An exposed phenylalanine sits on a helix of the target, dUTP diphosphatase from Metabacillus halosaccharovorans, with a methionine nearby and acidic side chains on either side. The binder is an 84-residue helical minibinder that lays its first helix across this surface. Every structure and outcome here comes from computation, and none has been measured at the bench.

Target sequence: MNLEKLLKMQRAFDDRIIDKHELDGQELFLNKIIALKVELGELANEWQGFKYWKEDPQPKPDMLEEFVDCLHFILSIGLELEFNVTEHYIHNSFETVSIIDHFDMIYDQISTVKLRQTIDSYQTLLEFFLGLGERLGFTPEMIEAAYLMKNKVNHERQDQGY

Starting binder sequence: GKMTVEELEKEVEKAKNRFFYYLDVLEAFVRLKARKEAEFAKSGSDELKEEIKEISEVIEKILAKAIAALAYYLAVLGELIAAQ

The predicted pose of the binder on its target:
């Protein structure tokens, strides 16, 4: 997955939104944090594994789409913090924690990014989130393709004057 | 050979970010461990005890990476100071 490419595409879309809706100079960081927390919940809803009241919860078909919705806000937050990918750190630590723990750690890390607003806290969030994608069965190729498709749809919606 | 002051400044910043990245990862797992320990204090679950052991092993691995990143950061910082 080419993260620099995705960040460039996200910047183009974010700049378009700012220009179209006259949002120059507005502080949107917390809005994006809240949006990400909402989308992470939607991803969990597609995964369903936390739903202890269901007899046999199975992942739903829209899980990859919700993952990409989260990724859009993660990339947008990275742009707010002026994140530049010069190194991509991969660590295999997540195989030893449950998926529920993994979701909880991502929620904690979103709050840490909100509080600290640092490149290192953001890098950690990004790596935790991509690690979750791997555990949910998404390859880097699947994620990139789904992002490109969603980014195209998002641009087309703006072309329609919304 | 030798890096310029400008090149050293960029390398120091990169090394610092890498070190603090591993510290952030470490903090996240230490927080997870603390929550599991609080749960274990209530239940005494053998499963939680095993999870805590596995998380502790992860923390040791991340700590080793953080120590290596710190050593490199200090080395490059020393080169920058010497070049000024």
């Amino acid at each position: 997955m080419n993260l620099e490419k995705l960040l460039k595409m996200q910047r183009a879309f974010d700049d378009r939104i700012i220009d179209k809706h006259e949002l120059d100079g507005q502080e949107l960081f917390l809005n994006k944090i809240i949006a990400l927390k909402v989308e992470l919940g939607e991803l969990a809803n597609e995964w369903q594994g936390f739903k202890y009241w269901k007899e046999d919860p199975q992942p739903k078909p829209d899980m990859l789409e919700e993952f990409v919705d989260c990724l859009h806000f993660i990339l947008s937050i990275g742009l707010e913090l002026e994140f530049n990918v010069t190194e991509h750190y991969i660590h295999n630590s997540f195989e030893t924690v449950s998926i529920i723990d993994h979701f909880d750690m991502i929620y904690d890390q979103i709050s840490t990014v909100k509080l600290r607003q640092t490149i290192d806290s953001y890098q950690t969030l990004l790596e935790f989130f991509l690690g979750l994608g791997e555990r949910l069965g998404f390859t880097p190729e699947m994620i990139e393709a789904a992002y490109l498709m969603k980014n195209k749809v998002n641009h087309e919606r703006q072309d329609q004057g919304y | 050979g030798k890096m310029t002051v400008e090149e050293l400044e960029k390398e120091v910043e990169k090394a610092k970010n890498r070190f603090f990245y591993y510290l952030d990862v470490l903090e996240a797992f230490v927080r997870l461990k603390a929550r599991k320990e609080a749960e274990f204090a209530k239940s005494g679950s053998d499963e939680l005890k095993e999870e805590i052991k596995e998380i502790s092993e992860v923390i040791e691995k991340i700590l080793a990476k953080a120590i290596a990143a710190l050593a490199y950061y200090l080395a490059v910082l020393g080169e920058l100071i010497a070049a000024q």

The phenylalanine is Phe128 and the methionine Met105. All target residues discussed are numbered above 80, and all binder residues below it. Each variant is built on and compared with the baseline, the best design so far, which begins as the starting binder.

F20V+Y21F changes neighbors on the binder's first helix. Phe20 rests on target Asp120, while Tyr21 lies against Tyr89, Gln123, Thr124 and Glu127 and hydrogen-bonds to His91. Predicted affinity decreases sharply, and no reliable pose emerges. Losing the hydroxyl and shrinking its neighbor may together loosen this end, but neither swap is isolated.

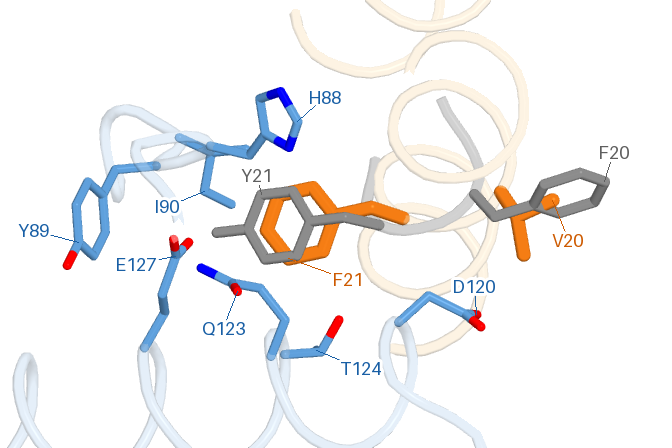
Y21F and F20V near target Tyr89, Asp120 and Glu127, with old side chains gray, new ones orange and target residues blue. Here and below, any dashes link polar atoms that lie close in one sampled model; only those that persist from model to model count as bonds in the text.

In R18I+A28E+K36W+E54L, binder Arg18 starts against target Tyr89, Ala28 against Phe128, and Lys36 paired with Asp101. Glu54, on the second helix, grazes Thr96. The result is a large decrease in predicted affinity, with the binder's placement uncertain. A carboxylate facing an aromatic ring and a lost salt bridge are both plausible causes.

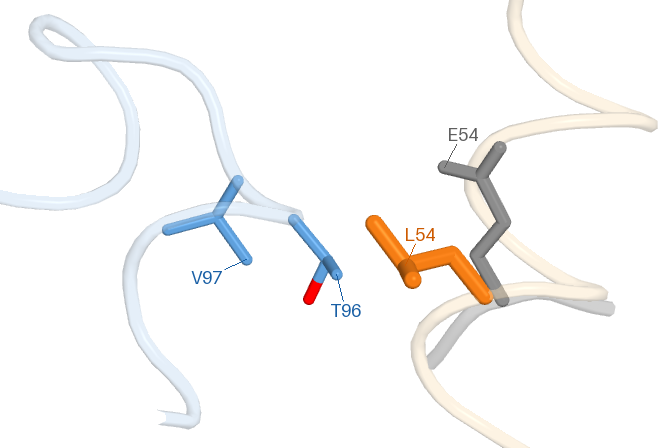
E54L near target Thr96 and Val97, overlaid on the baseline pose.

N17Y+E27K+R31E+K36L replaces binder Asn17, which brushes target Ile119 and Asp120, and Arg31, which brushes Asp108 and Thr112. Glu27 and Lys36 form salt bridges to Arg116 and Asp101. Predicted affinity decreases steeply, leaving no trustworthy pose. Both charge reversals would bring like charges together, which probably compounds the removal of Lys36.

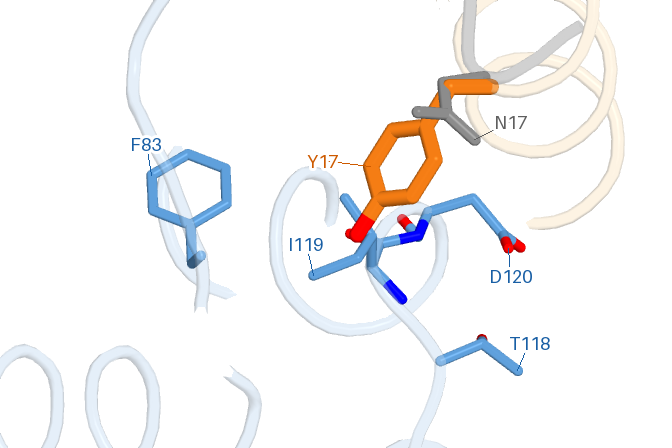
N17Y near target Ile119 and Asp120, overlaid on the baseline pose.

Next comes F20Y+F29M+L32F+V58E. Binder Phe20 touches target Asp120, Phe29 covers Ser93, Phe94 and Met105, Leu32 meets Val97 and Asp101, and Val58 rests on Ser93 and Thr96. Predicted affinity decreases. Tyr20 retains Asp120, Phe32 adds Met105, and Arg31 picks up Asp108 and Thr112, but Met29 keeps only Phe94 and Glu58 leaves the target. The thinner nonpolar packing at 29 and 58 may outweigh those gains.

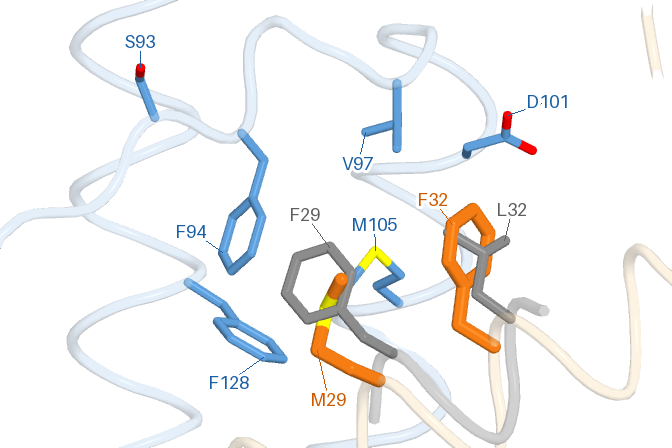
L32F and F29M among target Phe94, Val97, Asp101 and Met105.

V25F+F29I moves the aromatic ring one helical turn. Binder Val25 sits on target Thr124 and Phe128, and Phe29 on Ser93, Phe94 and Met105. This variant shows a decrease in predicted affinity. Phe25 reaches Asn92, Phe94 and Phe128, yet Ile29 only skims Met105. A ring at 25 apparently cannot stand in for one at 29.

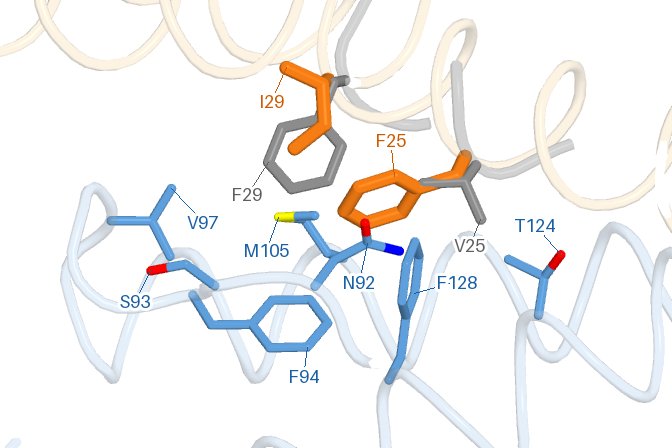
V25F and F29I beside target Phe94, Met105 and Phe128.

R18H+D24E alters binder Arg18, on target Tyr89, and Asp24, which pairs with Arg116 and hydrogen-bonds to the Ser121 backbone while lying close to the like charge of Asp120. Predicted affinity is essentially unchanged, so the baseline stays. His18 shifts to Ile90. Glu24 trades the backbone bond for one to Gln109 but keeps both the salt bridge and the acidic neighbor, likely an even exchange.

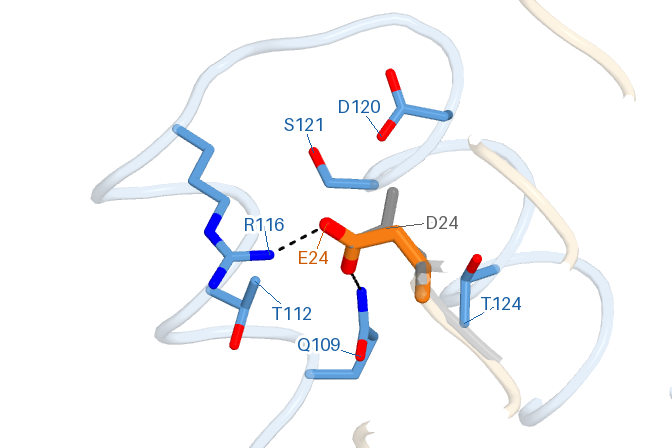
D24E with target Gln109, Arg116, Asp120 and Ser121.

With A28I+R31K, the outgoing binder residues are Ala28, on target Phe128, and Arg31, at the edge of Asp108 and Thr112. Here predicted affinity decreases. Ile28 adds Met105, but Lys31 holds nothing steadily and Asp24 slips off Ser121. Branching so near the backbone may fit poorly at 28, though the lysine could also be responsible.

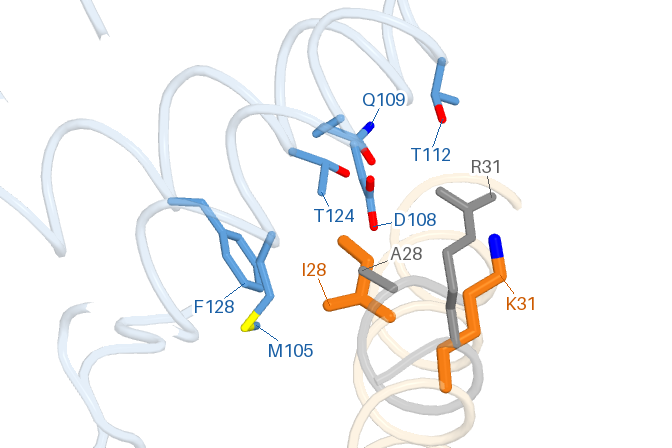
A28I and R31K near target Met105, Asp108, Thr112 and Phe128.

N17V+A28L replaces binder Asn17, in light contact with target Ile119 and Asp120, and Ala28, on Phe128. Predicted affinity increases, and this becomes the baseline. Val17 settles onto Ile119 and Asp120, Leu28 spans Met105, Gln109 and Phe128, and Tyr21 gains a hydrogen bond to Glu127. Both swaps seem to fill loosely packed space. Leucine branches farther out than isoleucine, which may suit position 28.

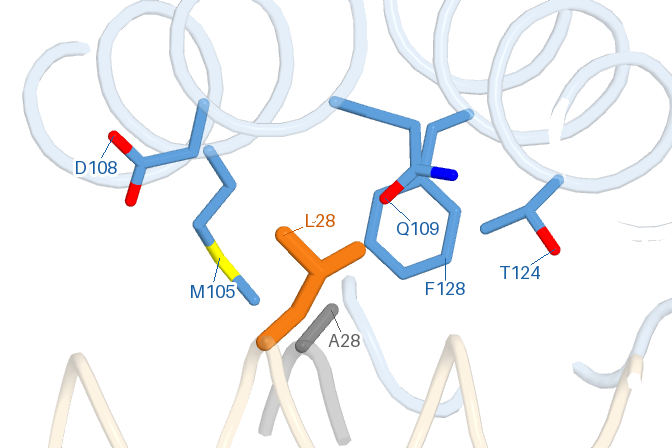
A28L among target Met105, Gln109 and Phe128.

R18H+Y21K+D24E+K36L acts on binder Arg18, now paired with target Glu87, Tyr21, bonded to Glu127, Asp24, paired with Arg116, and Lys36, paired with Asp101. A large decrease in predicted affinity follows, without a dependable pose. The swaps at 18 and 24 were tolerated earlier, so suspicion falls on Lys21 and Leu36. Every variant that replaces Lys36 fares this way, though always alongside other swaps.

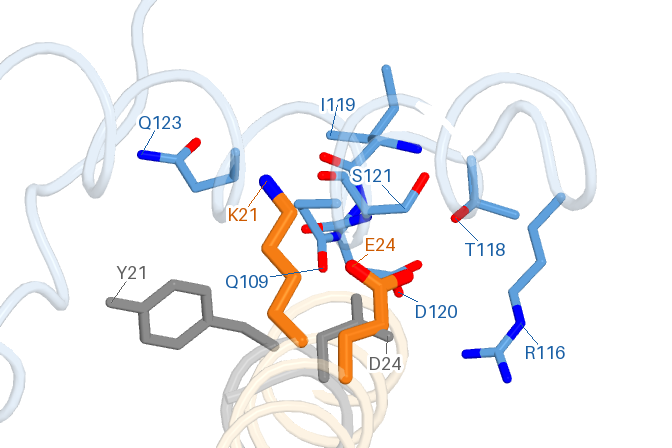
Y21K and D24E near target Arg116, Asp120 and Gln123, overlaid on the baseline pose.

In F20L+Y21R+L32F+R35L, binder Phe20 starts on target Asp120, Tyr21 between Tyr89 and Glu127, and Leu32 on Val97, Asp101 and Met105. Arg35 just reaches Asp104. Predicted affinity decreases heavily, and the pose is unresolved. Despite the nearby acids, a long cation may be a poor fit at 21, and the changes at 32 and 35 could add to the cost.

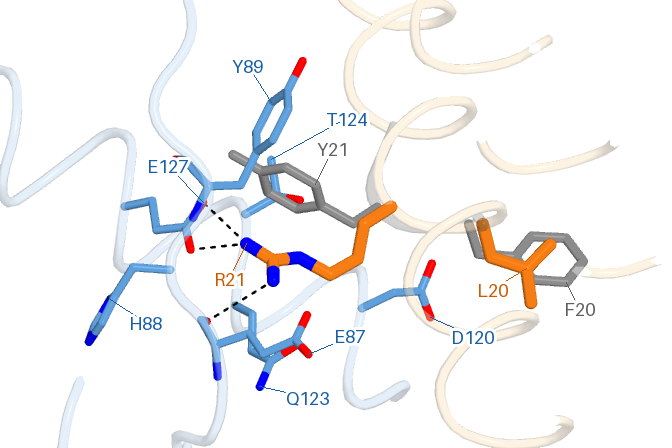
Y21R and F20L near target Tyr89, Asp120 and Glu127, overlaid on the baseline pose.

F20L+Y21I+K65N+Y73F revisits binder Phe20 and Tyr21, with those same partners, and changes Lys65 and Tyr73, second-helix residues clear of the target. Predicted affinity holds about level, and the baseline is kept. Leu20 stays on target Asp120, while Ile21 meets Asp120 and Gln123. Neither ring appears essential here, nor does the tyrosine's hydrogen bond.

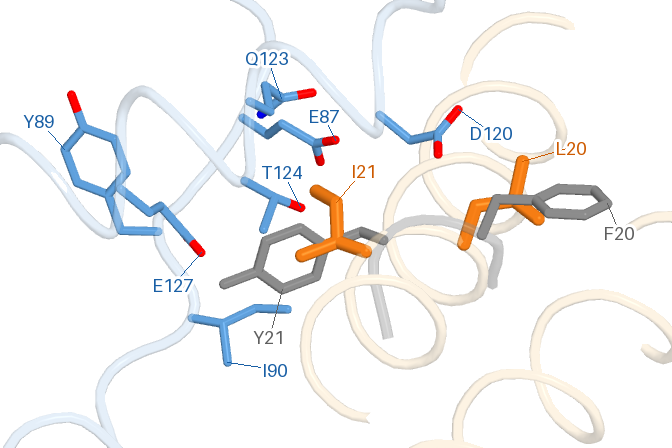
Y21I and F20L beside target Asp120, Gln123 and Glu127.

L32A+K65E trims binder Leu32, which covers target Val97, Asp101 and Met105, and reverses the charge of Lys65, which has no stable partner on the target. The variant's predicted affinity decreases. Ala32 scarcely reaches Met105, although binder Ile55 now meets Val97. Lost packing at 32 is the likelier cause, but added negative charge may also matter against this acidic surface.

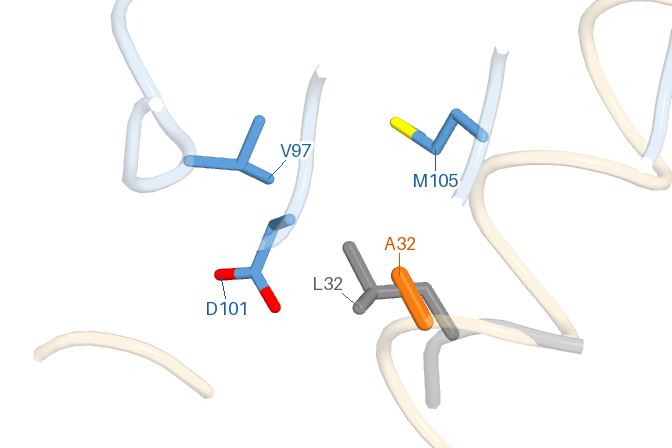
L32A facing target Val97, Asp101 and Met105.

Y21V+D24N+I55V+K65N replaces binder Tyr21, bonded to target Glu127, and Asp24, paired with Arg116 but near Asp120. Ile55 and Lys65 make no lasting target contact. An increase in predicted affinity makes this the baseline. Val21 fits against Tyr89, Asp120 and Gln123, and Asn24 hydrogen-bonds to Gln109 and Asp120. Binder Glu51 also no longer lies near Asp101. Relief of charge repulsion probably outweighs the lost salt bridge, since an amide can donate a hydrogen bond to the carboxylate that an acid would repel.

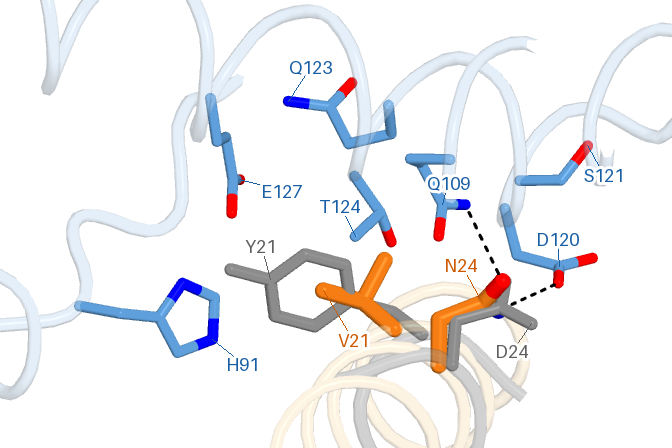
Y21V and D24N with target Gln109, Asp120, Gln123 and Thr124.

V21I+V25A+F29Y+A68K changes binder Val21, on target Tyr89, Asp120 and Gln123, Val25, now on His91 and Phe128, and Phe29, now on Ser93, Val97 and Met105. Ala68 is off the interface. Predicted affinity decreases by a wide margin, and no convincing pose is found. Isoleucine was tolerated at 21 before, so a gap at 25 or a hydroxyl pushed into the nonpolar patch at 29 seems more likely at fault.

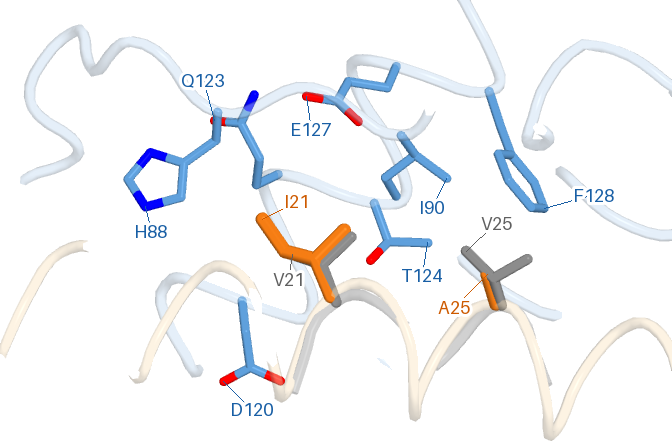
V21I and V25A near target Asp120, Gln123 and Phe128, overlaid on the baseline pose.

F20N+V25K+V30E+E47K replaces binder Phe20, on target Asp120, and Val25, on His91 and Phe128, along with Val30 and Glu47, which lack steady target contacts. Predicted affinity increases, and the variant is carried forward. Asn20 stays on Asp120. Lys25 lies along Phe128, hydrogen-bonds to Ser93 and forms a salt bridge with Glu127. Some contacts lapse, including the Lys14 salt bridge to Glu87, the Asn24 bond to Asp120 and the Leu28 contact with Met105. Lysine's nonpolar stem and charged tip plausibly explain the gain, though no variant tests it alone.

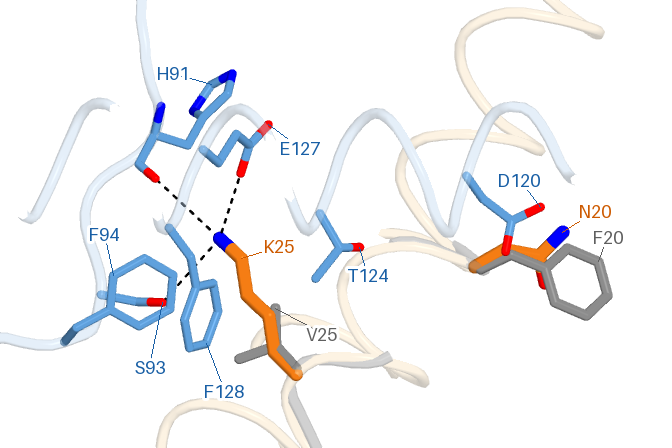
V25K and F20N with target Ser93, Asp120, Glu127 and Phe128.

That variant is the best overall, combining N17V+A28L, Y21V+D24N+I55V+K65N and F20N+V25K+V30E+E47K. Its predicted affinity is far above that of the start, and its interface is modelled with confidence.

Final binder sequence: GKMTVEELEKEVEKAKVRFNVYLNKLELFERLKARKEAEFAKSGSDKLKEEIKEVSEVIEKILANAIAALAYYLAVLGELIAAQ

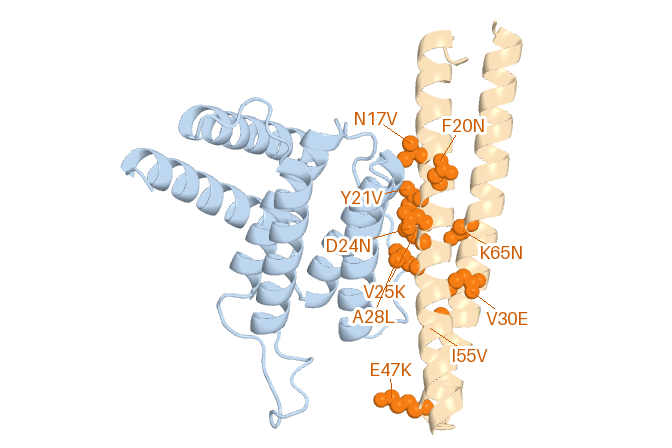
The final complex, with the target pale blue, the binder pale orange and side chains that differ from the start as orange spheres.

Against this target, the predictions favor a helix with a well-filled nonpolar center. Binder Leu28 and Phe29 cover the patch around target Phe128, Met105 and Phe94, with a mid-sized Leu32 beside them. Toward Ile119, Asp120 and Gln123, compact valines suit 17 and 21, a neutral amide suits 24, and 20 accepts varied side chains. Around this center the predictions favor complementary charges: Arg18 toward Glu87 and Glu127, Lys25 toward Glu127, Glu27 toward Arg116, and Arg35 and Lys36 toward Asp101.

The swaps to avoid, mostly inferred from combined changes, are replacing Phe29 or Lys36, shrinking 25 or 32 to alanine, placing an acid at 28 or a long cation at 21, and reversing the charges at 27 and 31.